Biochemist: The target is an HMA (heavy-metal-associated) domain-containing protein from the Terrabacteria group, possibly just one domain of it, and the binder is a nanobody.

Target: MSEVRFLVPGMTCGHCVNAVSTELSGVPGVETVEVDLETKTVVVHGSQINPNDLIAAVDEAGYEAVGLS

Starting nanobody: QVQLVESGGGLVQAGGSLRLSCAASGRTDSLDTMGWFRQAPGKEREIVGAIATFLPLVYYADSVRGRVTISRDYAQNTVYLQMNSLKPEDTAVYYCAASKDDDPFRWSELGFYDYWGQGTQVTVSS

This is the structural model for those sequences.
Amino acid sequence: MSEVRFLVPGMTCGHCVNAVSTELSGVPGVETVEVDLETKTVVVHGSQINPNDLIAAVDEAGYEAVGLS
Amino acid sequence: QVQLVESGGGLVQAGGSLRLSCAASGRTDSLDTMGWFRQAPGKEREIVGAIATFLPLVYYADSVRGRVTISRDYAQNTVYLQMNSLKPEDTAVYYCAASKDDDPFRWSELGFYDYWGQGTQVTVSS
């Protein structure tokens, strides 16, 4: 079980959070996306998750992942 | 049109674990969010965590983060709250709640939830 923590400062609305979560859910190995909207923190839980895939997924949603790699 | 029934509460020693269940019945296909709340004696009801129905998206309150996991069994229309490393301050009545809306920014608001269970008591002894 692995856990990857990062920030997405642009998550300022429900649509934003849902868009980011949708893209992250498509990344191989992702099981759960945990969010803290006050700190804009995202924790992705799963197995054998590639951080570069998470960066790409957040970018695809239109936002920026900060604190990866 | 939705009924929520919590189960799994009880007495447990500090450091122990407990798994709560929330069985949903009725027109559950309209529910976009499920939440777990708790109310300790003399305190206001507060969120423990919440989970989206159609995304693997969860939220946990800071007071329980790292010690709880919310999961869902779609086949049984059941949501679980796994609690580990329990502390006496976790003693409360735990409530399951459900909402027809999917706004994660409102997940901690009591008014966001349309349906509530009757609650199940969790007591953590030291």

Numbering is sequential along each chain. What does the site look like?

Structural biologist: All structures and binding effects here come from computation, not experiment. The site spans a strand, a helix and nearby loops. In the binder's CDR2, P56 and V58 form backbone hydrogen bonds with the target strand at V33 and V35. Binder L57 lies between strand and helix, against target V17, S21, V33 and V35, while binder L55 rests on the helix.

In CDR3, D102 and P104 also meet the helix, and F105 sits against target M11, T12, C13, V17 and L37. The binder's framework R65 forms salt bridges with target E34 and D36.

Biochemist: The starting nanobody is our working design. What does the first trial, P56->N + P104->H + F105->M, do to it?

Structural biologist: Predicted affinity falls sharply. The binder gives up P56 against target S25, P104 against target G14, V17 and N18, and the aromatic ring at 105. The variant cannot be placed reliably, so its contacts are unknown, and no single replacement can be blamed.

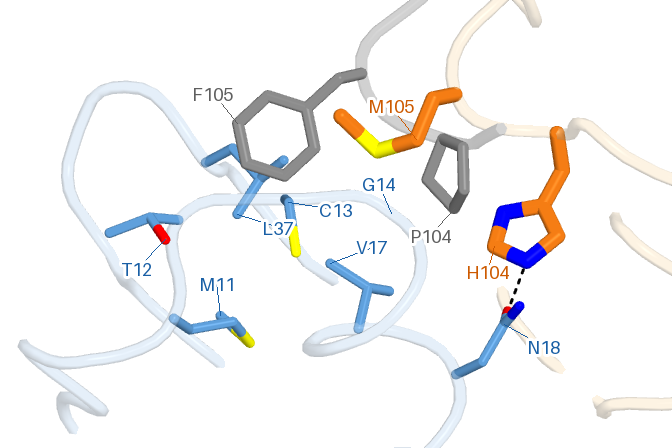
Binder F105->M + P104->H near target M11, C13, V17 and N18, with old side chains gray, new ones orange and target residues blue. Each close-up shows one of several predicted models, with close polar atoms joined by dashes; the text goes by what most predictions agree on, which may be fewer bonds.

Biochemist: And P56->N + F105->G?

Structural biologist: It ranks far lower, with no dependable binding mode. Glycine has no side chain to cover target V17 and L37, and both replacements probably make the binder's loops more flexible.

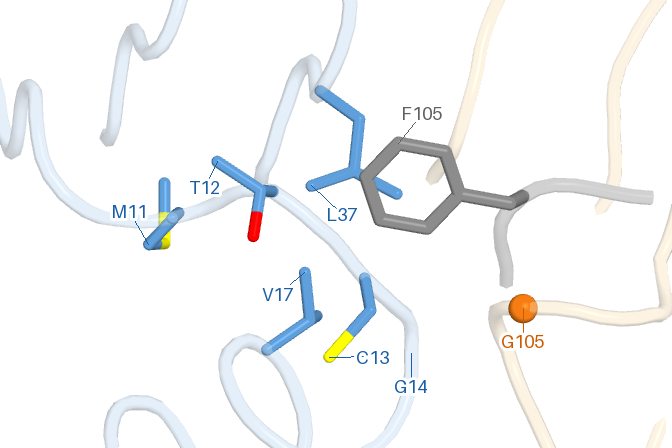
Binder F105->G beside target M11 to G14, V17 and L37.

Biochemist: What about D103->R + F105->S?

Structural biologist: That is a much poorer predicted binder, and its placement is uncertain. Binder D103 only grazes target G14, so I suspect the exchange of a well-packed ring for small, polar serine, though arginine may contribute.

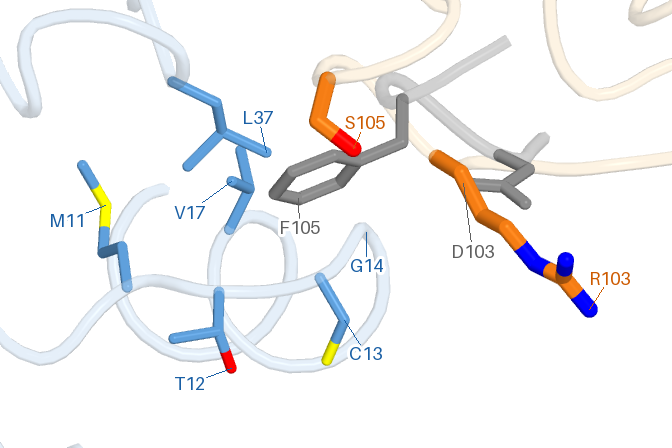
Binder F105->S + D103->R near target M11 to G14, V17 and L37.

Biochemist: How does L57->Y fare alone?

Structural biologist: It is predicted to bind far more weakly. Leucine fits among the target's valines, between helix and strand. Tyrosine yields no trustworthy complex, plausibly because its ring and hydroxyl need more room than this largely nonpolar spot offers.

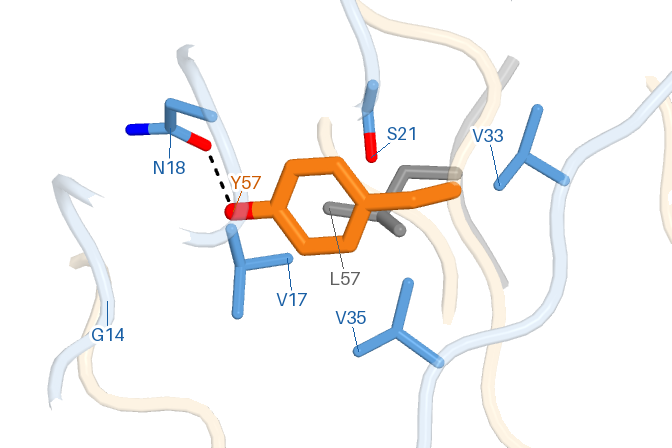
Binder L57->Y among target V17, S21, V33 and V35.

Biochemist: What happens with F54->R + L57->I + L110->V?

Structural biologist: Predicted affinity is far lower, and the new contacts are unresolved. Of these binder residues, only L57 touches the target steadily beforehand. Isoleucine is as large but branches nearer the backbone, so shape may matter, although this trial does not isolate it.

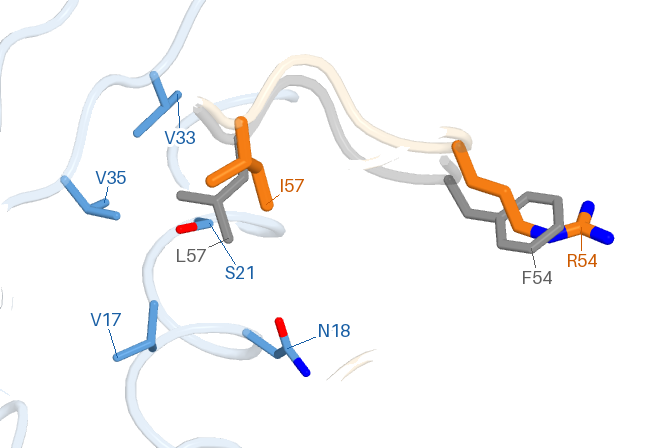
Binder L57->I + F54->R with target V17, N18, S21, V33 and V35.

Biochemist: And V58->W + Y59->F + F105->T?

Structural biologist: The variant ranks much lower and has no clear position on the target. Binder V58 normally lies against target T32 and E34, and binder Y59 against target D36. Bulky tryptophan might disturb the strand pairing, while 59 loses its hydroxyl and 105 its ring.

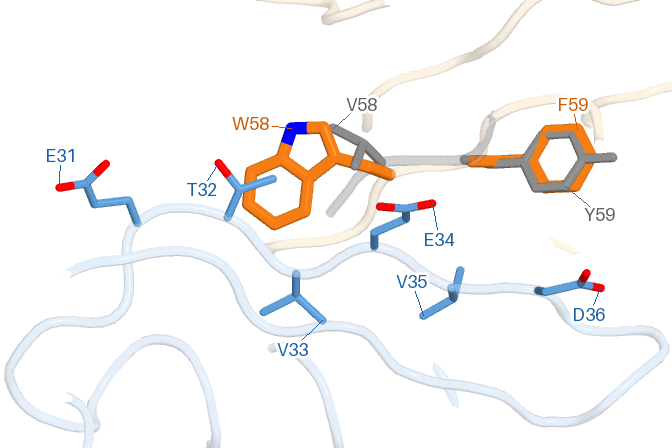
Binder V58->W + Y59->F, laid onto the earlier design's pose, along target E31 to D36.

Biochemist: What comes of T53->V + F105->Y + S108->K?

Structural biologist: Predicted affinity rises, and this becomes the working design. Binder Y105 keeps the ring against target T12, C13, V17 and L37, and adds hydrogen bonds to target K40 and the backbone of M11. Binder K108 forms a salt bridge with target E38, where serine had no lasting contact. Binder 53 stays off the interface.

Meanwhile, binder R65 loses its bridge to target D36 and comes near the like-charged target R5. The new polar contacts plausibly outweigh that, but the credit belongs to the combination.

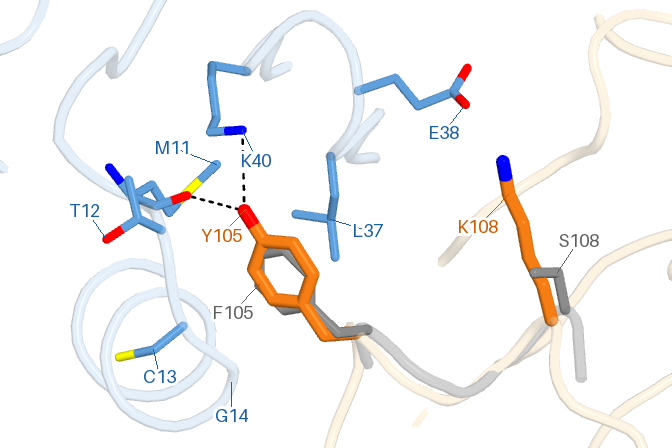
Binder F105->Y + S108->K near target M11, L37, E38 and K40.

Biochemist: From there, what does D102->Y + K108->N do?

Structural biologist: Predicted affinity falls steeply, leaving no reliable complex. Neutral asparagine cannot keep the salt bridge to target E38, and tyrosine may disturb the backbone hydrogen bond from binder 102 to target N18.

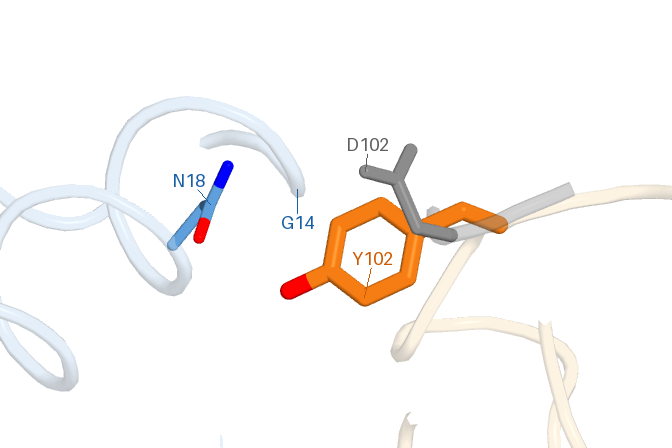
Binder D102->Y beside target G14 and N18.

Biochemist: And L31->I + K100->S?

Structural biologist: This is a better predicted binder, so both replacements join the working design. Neither binder 31, in CDR1, nor 100, in CDR3, touches the target consistently before or after, so contacts do not explain the gain.

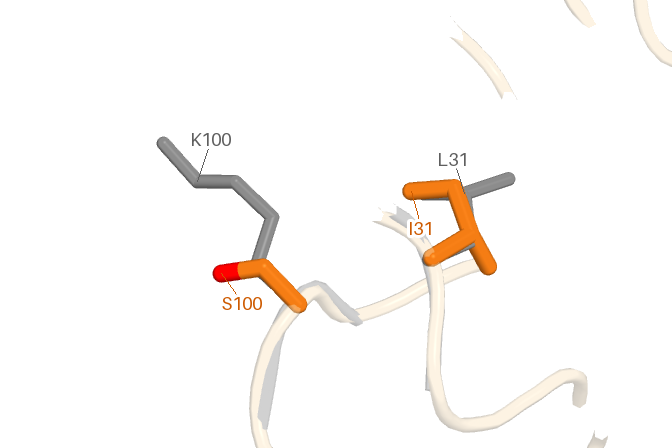
Binder L31->I + K100->S, with no target residue close enough to draw.

Biochemist: How about L57->I + D103->M + Y105->F?

Structural biologist: It is predicted to bind much more weakly, in no well-defined orientation. Phenylalanine lacks the hydroxyl for bonding to target M11 and K40, isoleucine reshapes the side chain facing the target's valines, and methionine removes a charge near target G14. Their effects cannot be separated.

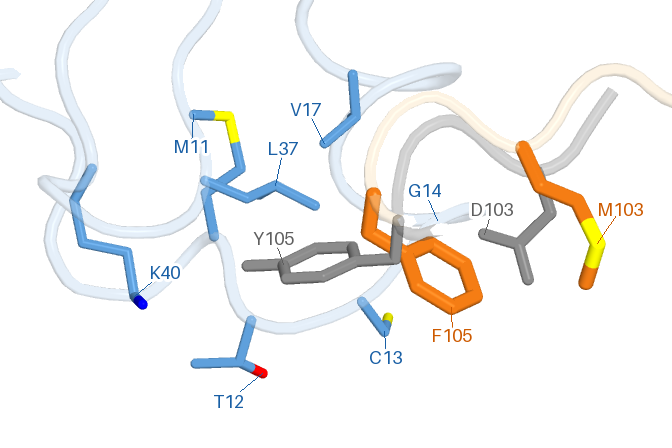
Binder Y105->F + D103->M near target M11, G14, L37 and K40.

Biochemist: What does L110->V do by itself?

Structural biologist: It ranks lower. Neither side chain at this CDR3 position holds a contact with the target, so any explanation, such as poorer support for the loop, is conjecture.

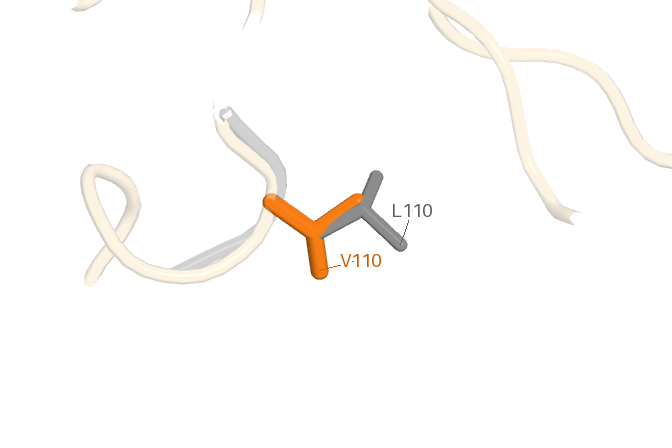
Binder L110->V, with no target residue near enough to show.

Biochemist: And L55->V + P104->R?

Structural biologist: Predicted affinity is much lower, and the binding geometry is uncertain. Both original residues rest on the helix, binder L55 against target N18 and T22. Valine may fall short there, while long, charged arginine seems ill suited to proline's close fit against target G14 and V17.

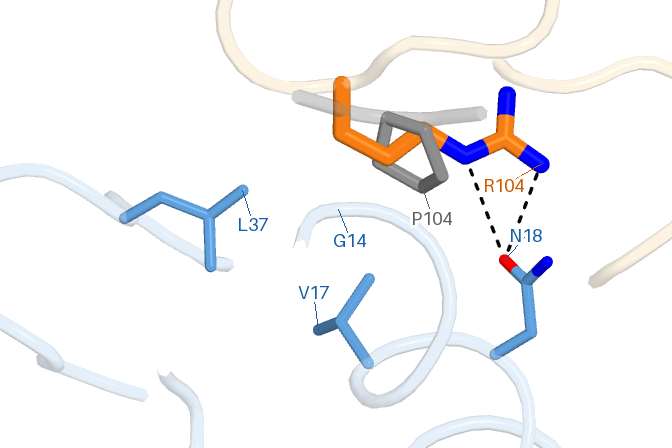
Binder P104->R beside target G14, V17, N18 and L37.

Biochemist: Where does Y105->F + K108->S + L110->R land?

Structural biologist: It is a poorer predicted binder. Binder F105 still packs in place, but the hydrogen bonds to target M11 and K40 disappear, as does the salt bridge from binder 108 to target E38. That suggests those polar contacts help, although binder R110, with no stable target contact, could also be costly.

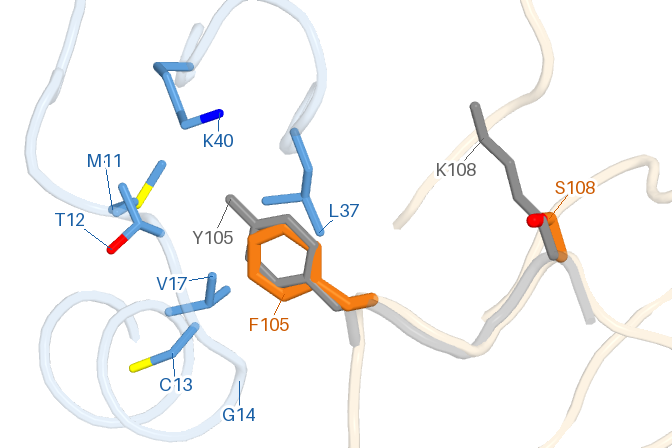
Binder Y105->F + K108->S with target M11, V17, L37 and K40.

Biochemist: What about L57->S + V58->Y?

Structural biologist: That ranks far lower, without a credible docked arrangement. Serine probably leaves the hydrophobic patch at target V17, V33 and V35 unfilled, and tyrosine may crowd the paired backbones.

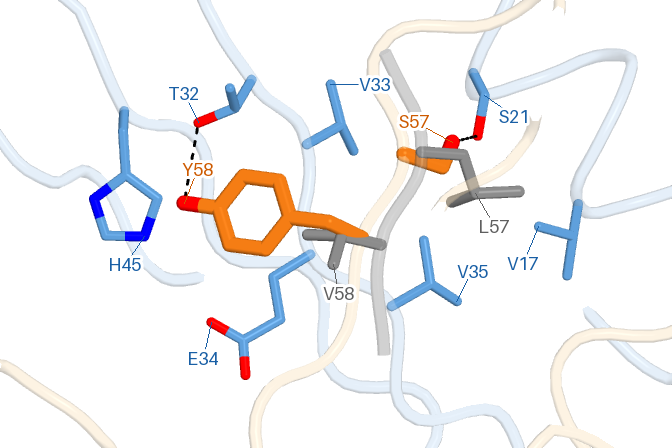
Binder V58->Y + L57->S near target V17, S21 and T32 to V35.

Biochemist: And D103->Y + K108->N?

Structural biologist: Predicted affinity falls a long way, and the variant's contacts cannot be read. The charge that pairs with target E38 is gone, and a large ring may not fit where aspartate only brushes target G14.

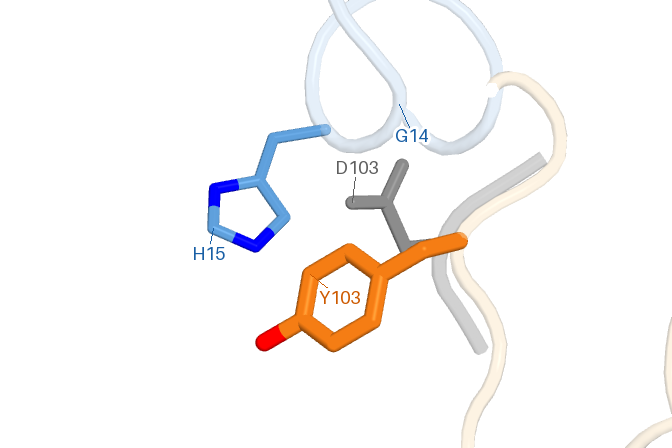
Binder D103->Y beside target G14 and H15.

Biochemist: How does P56->F do?

Structural biologist: It is a far poorer predicted binder, with no settled placement. Proline touches target S25 while its backbone bonds to target V33. Its compact, rigid ring probably shapes CDR2 for that pairing in a way phenylalanine cannot.

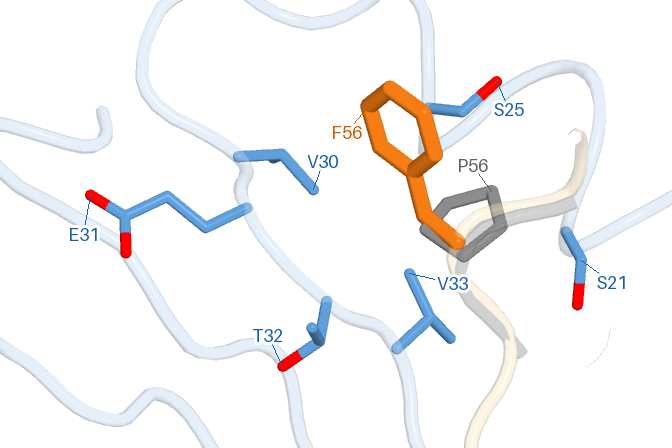
Binder P56->F near target S21, S25 and V30 to V33.

Biochemist: And R106->G?

Structural biologist: It is predicted to bind more tightly and becomes the working design. Neither arginine nor glycine engages the target steadily, so contacts give no reason. Glycine might let CDR3 settle around neighbouring Y105, but that is a guess.

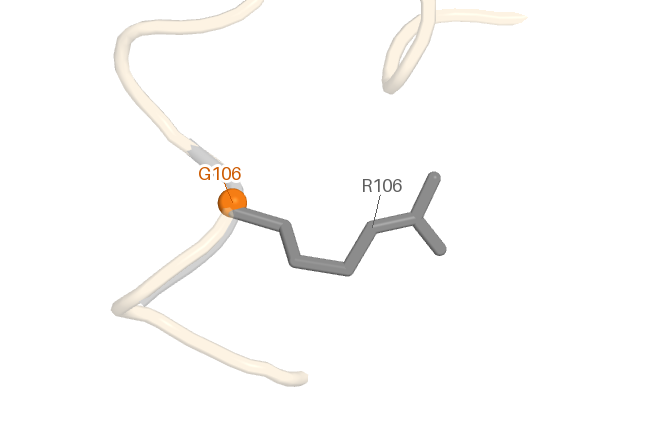
Binder R106->G, with no target residue within drawing range.

Biochemist: Which design is best overall?

Structural biologist: The one carrying L31->I + T53->V + K100->S + F105->Y + R106->G + S108->K. Its predicted affinity is far higher than the starting nanobody's, and its interface is modelled with confidence.

Final nanobody: QVQLVESGGGLVQAGGSLRLSCAASGRTDSIDTMGWFRQAPGKEREIVGAIAVFLPLVYYADSVRGRVTISRDYAQNTVYLQMNSLKPEDTAVYYCAASSDDDPYGWKELGFYDYWGQGTQVTVSS

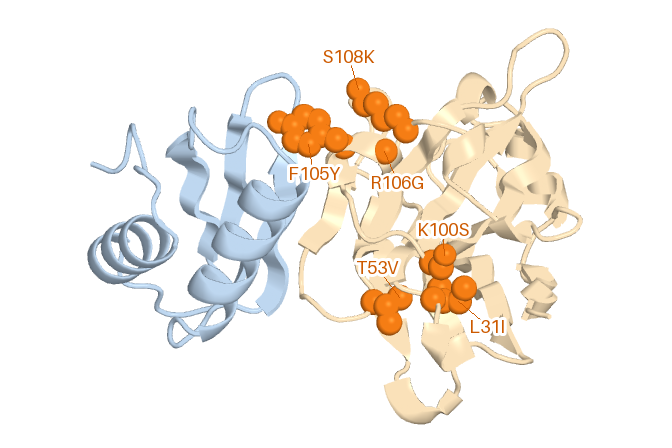
The whole final complex, with the target pale blue, the binder pale orange and side chains that differ from the start as orange spheres.

Biochemist: So what does this target want from a binder?

Structural biologist: The predictions favor a CDR2 that pairs its backbone with target V33 and V35, using proline at 56, leucine at 57 and valine at 58, with L55 on the helix. The binder's framework Y60 and R65 add contacts to target E34.

In CDR3, they favor keeping D102 and compact P104 against the helix, and an aromatic ring at 105. Tyrosine there, bonding to target M11 and K40, and lysine at binder 108, facing target E38, are supported together rather than separately. Off the interface, they favor binder G106, I31 with S100, and leucine over valine at 110.

The clearest things to avoid are large aromatics at binder 56 or 57, each of which sharply lowers predicted affinity alone. Removing the ring at 105, or putting bulkier residues at 58 or 102 to 104, also looks unfavorable, though that evidence comes only from combined replacements.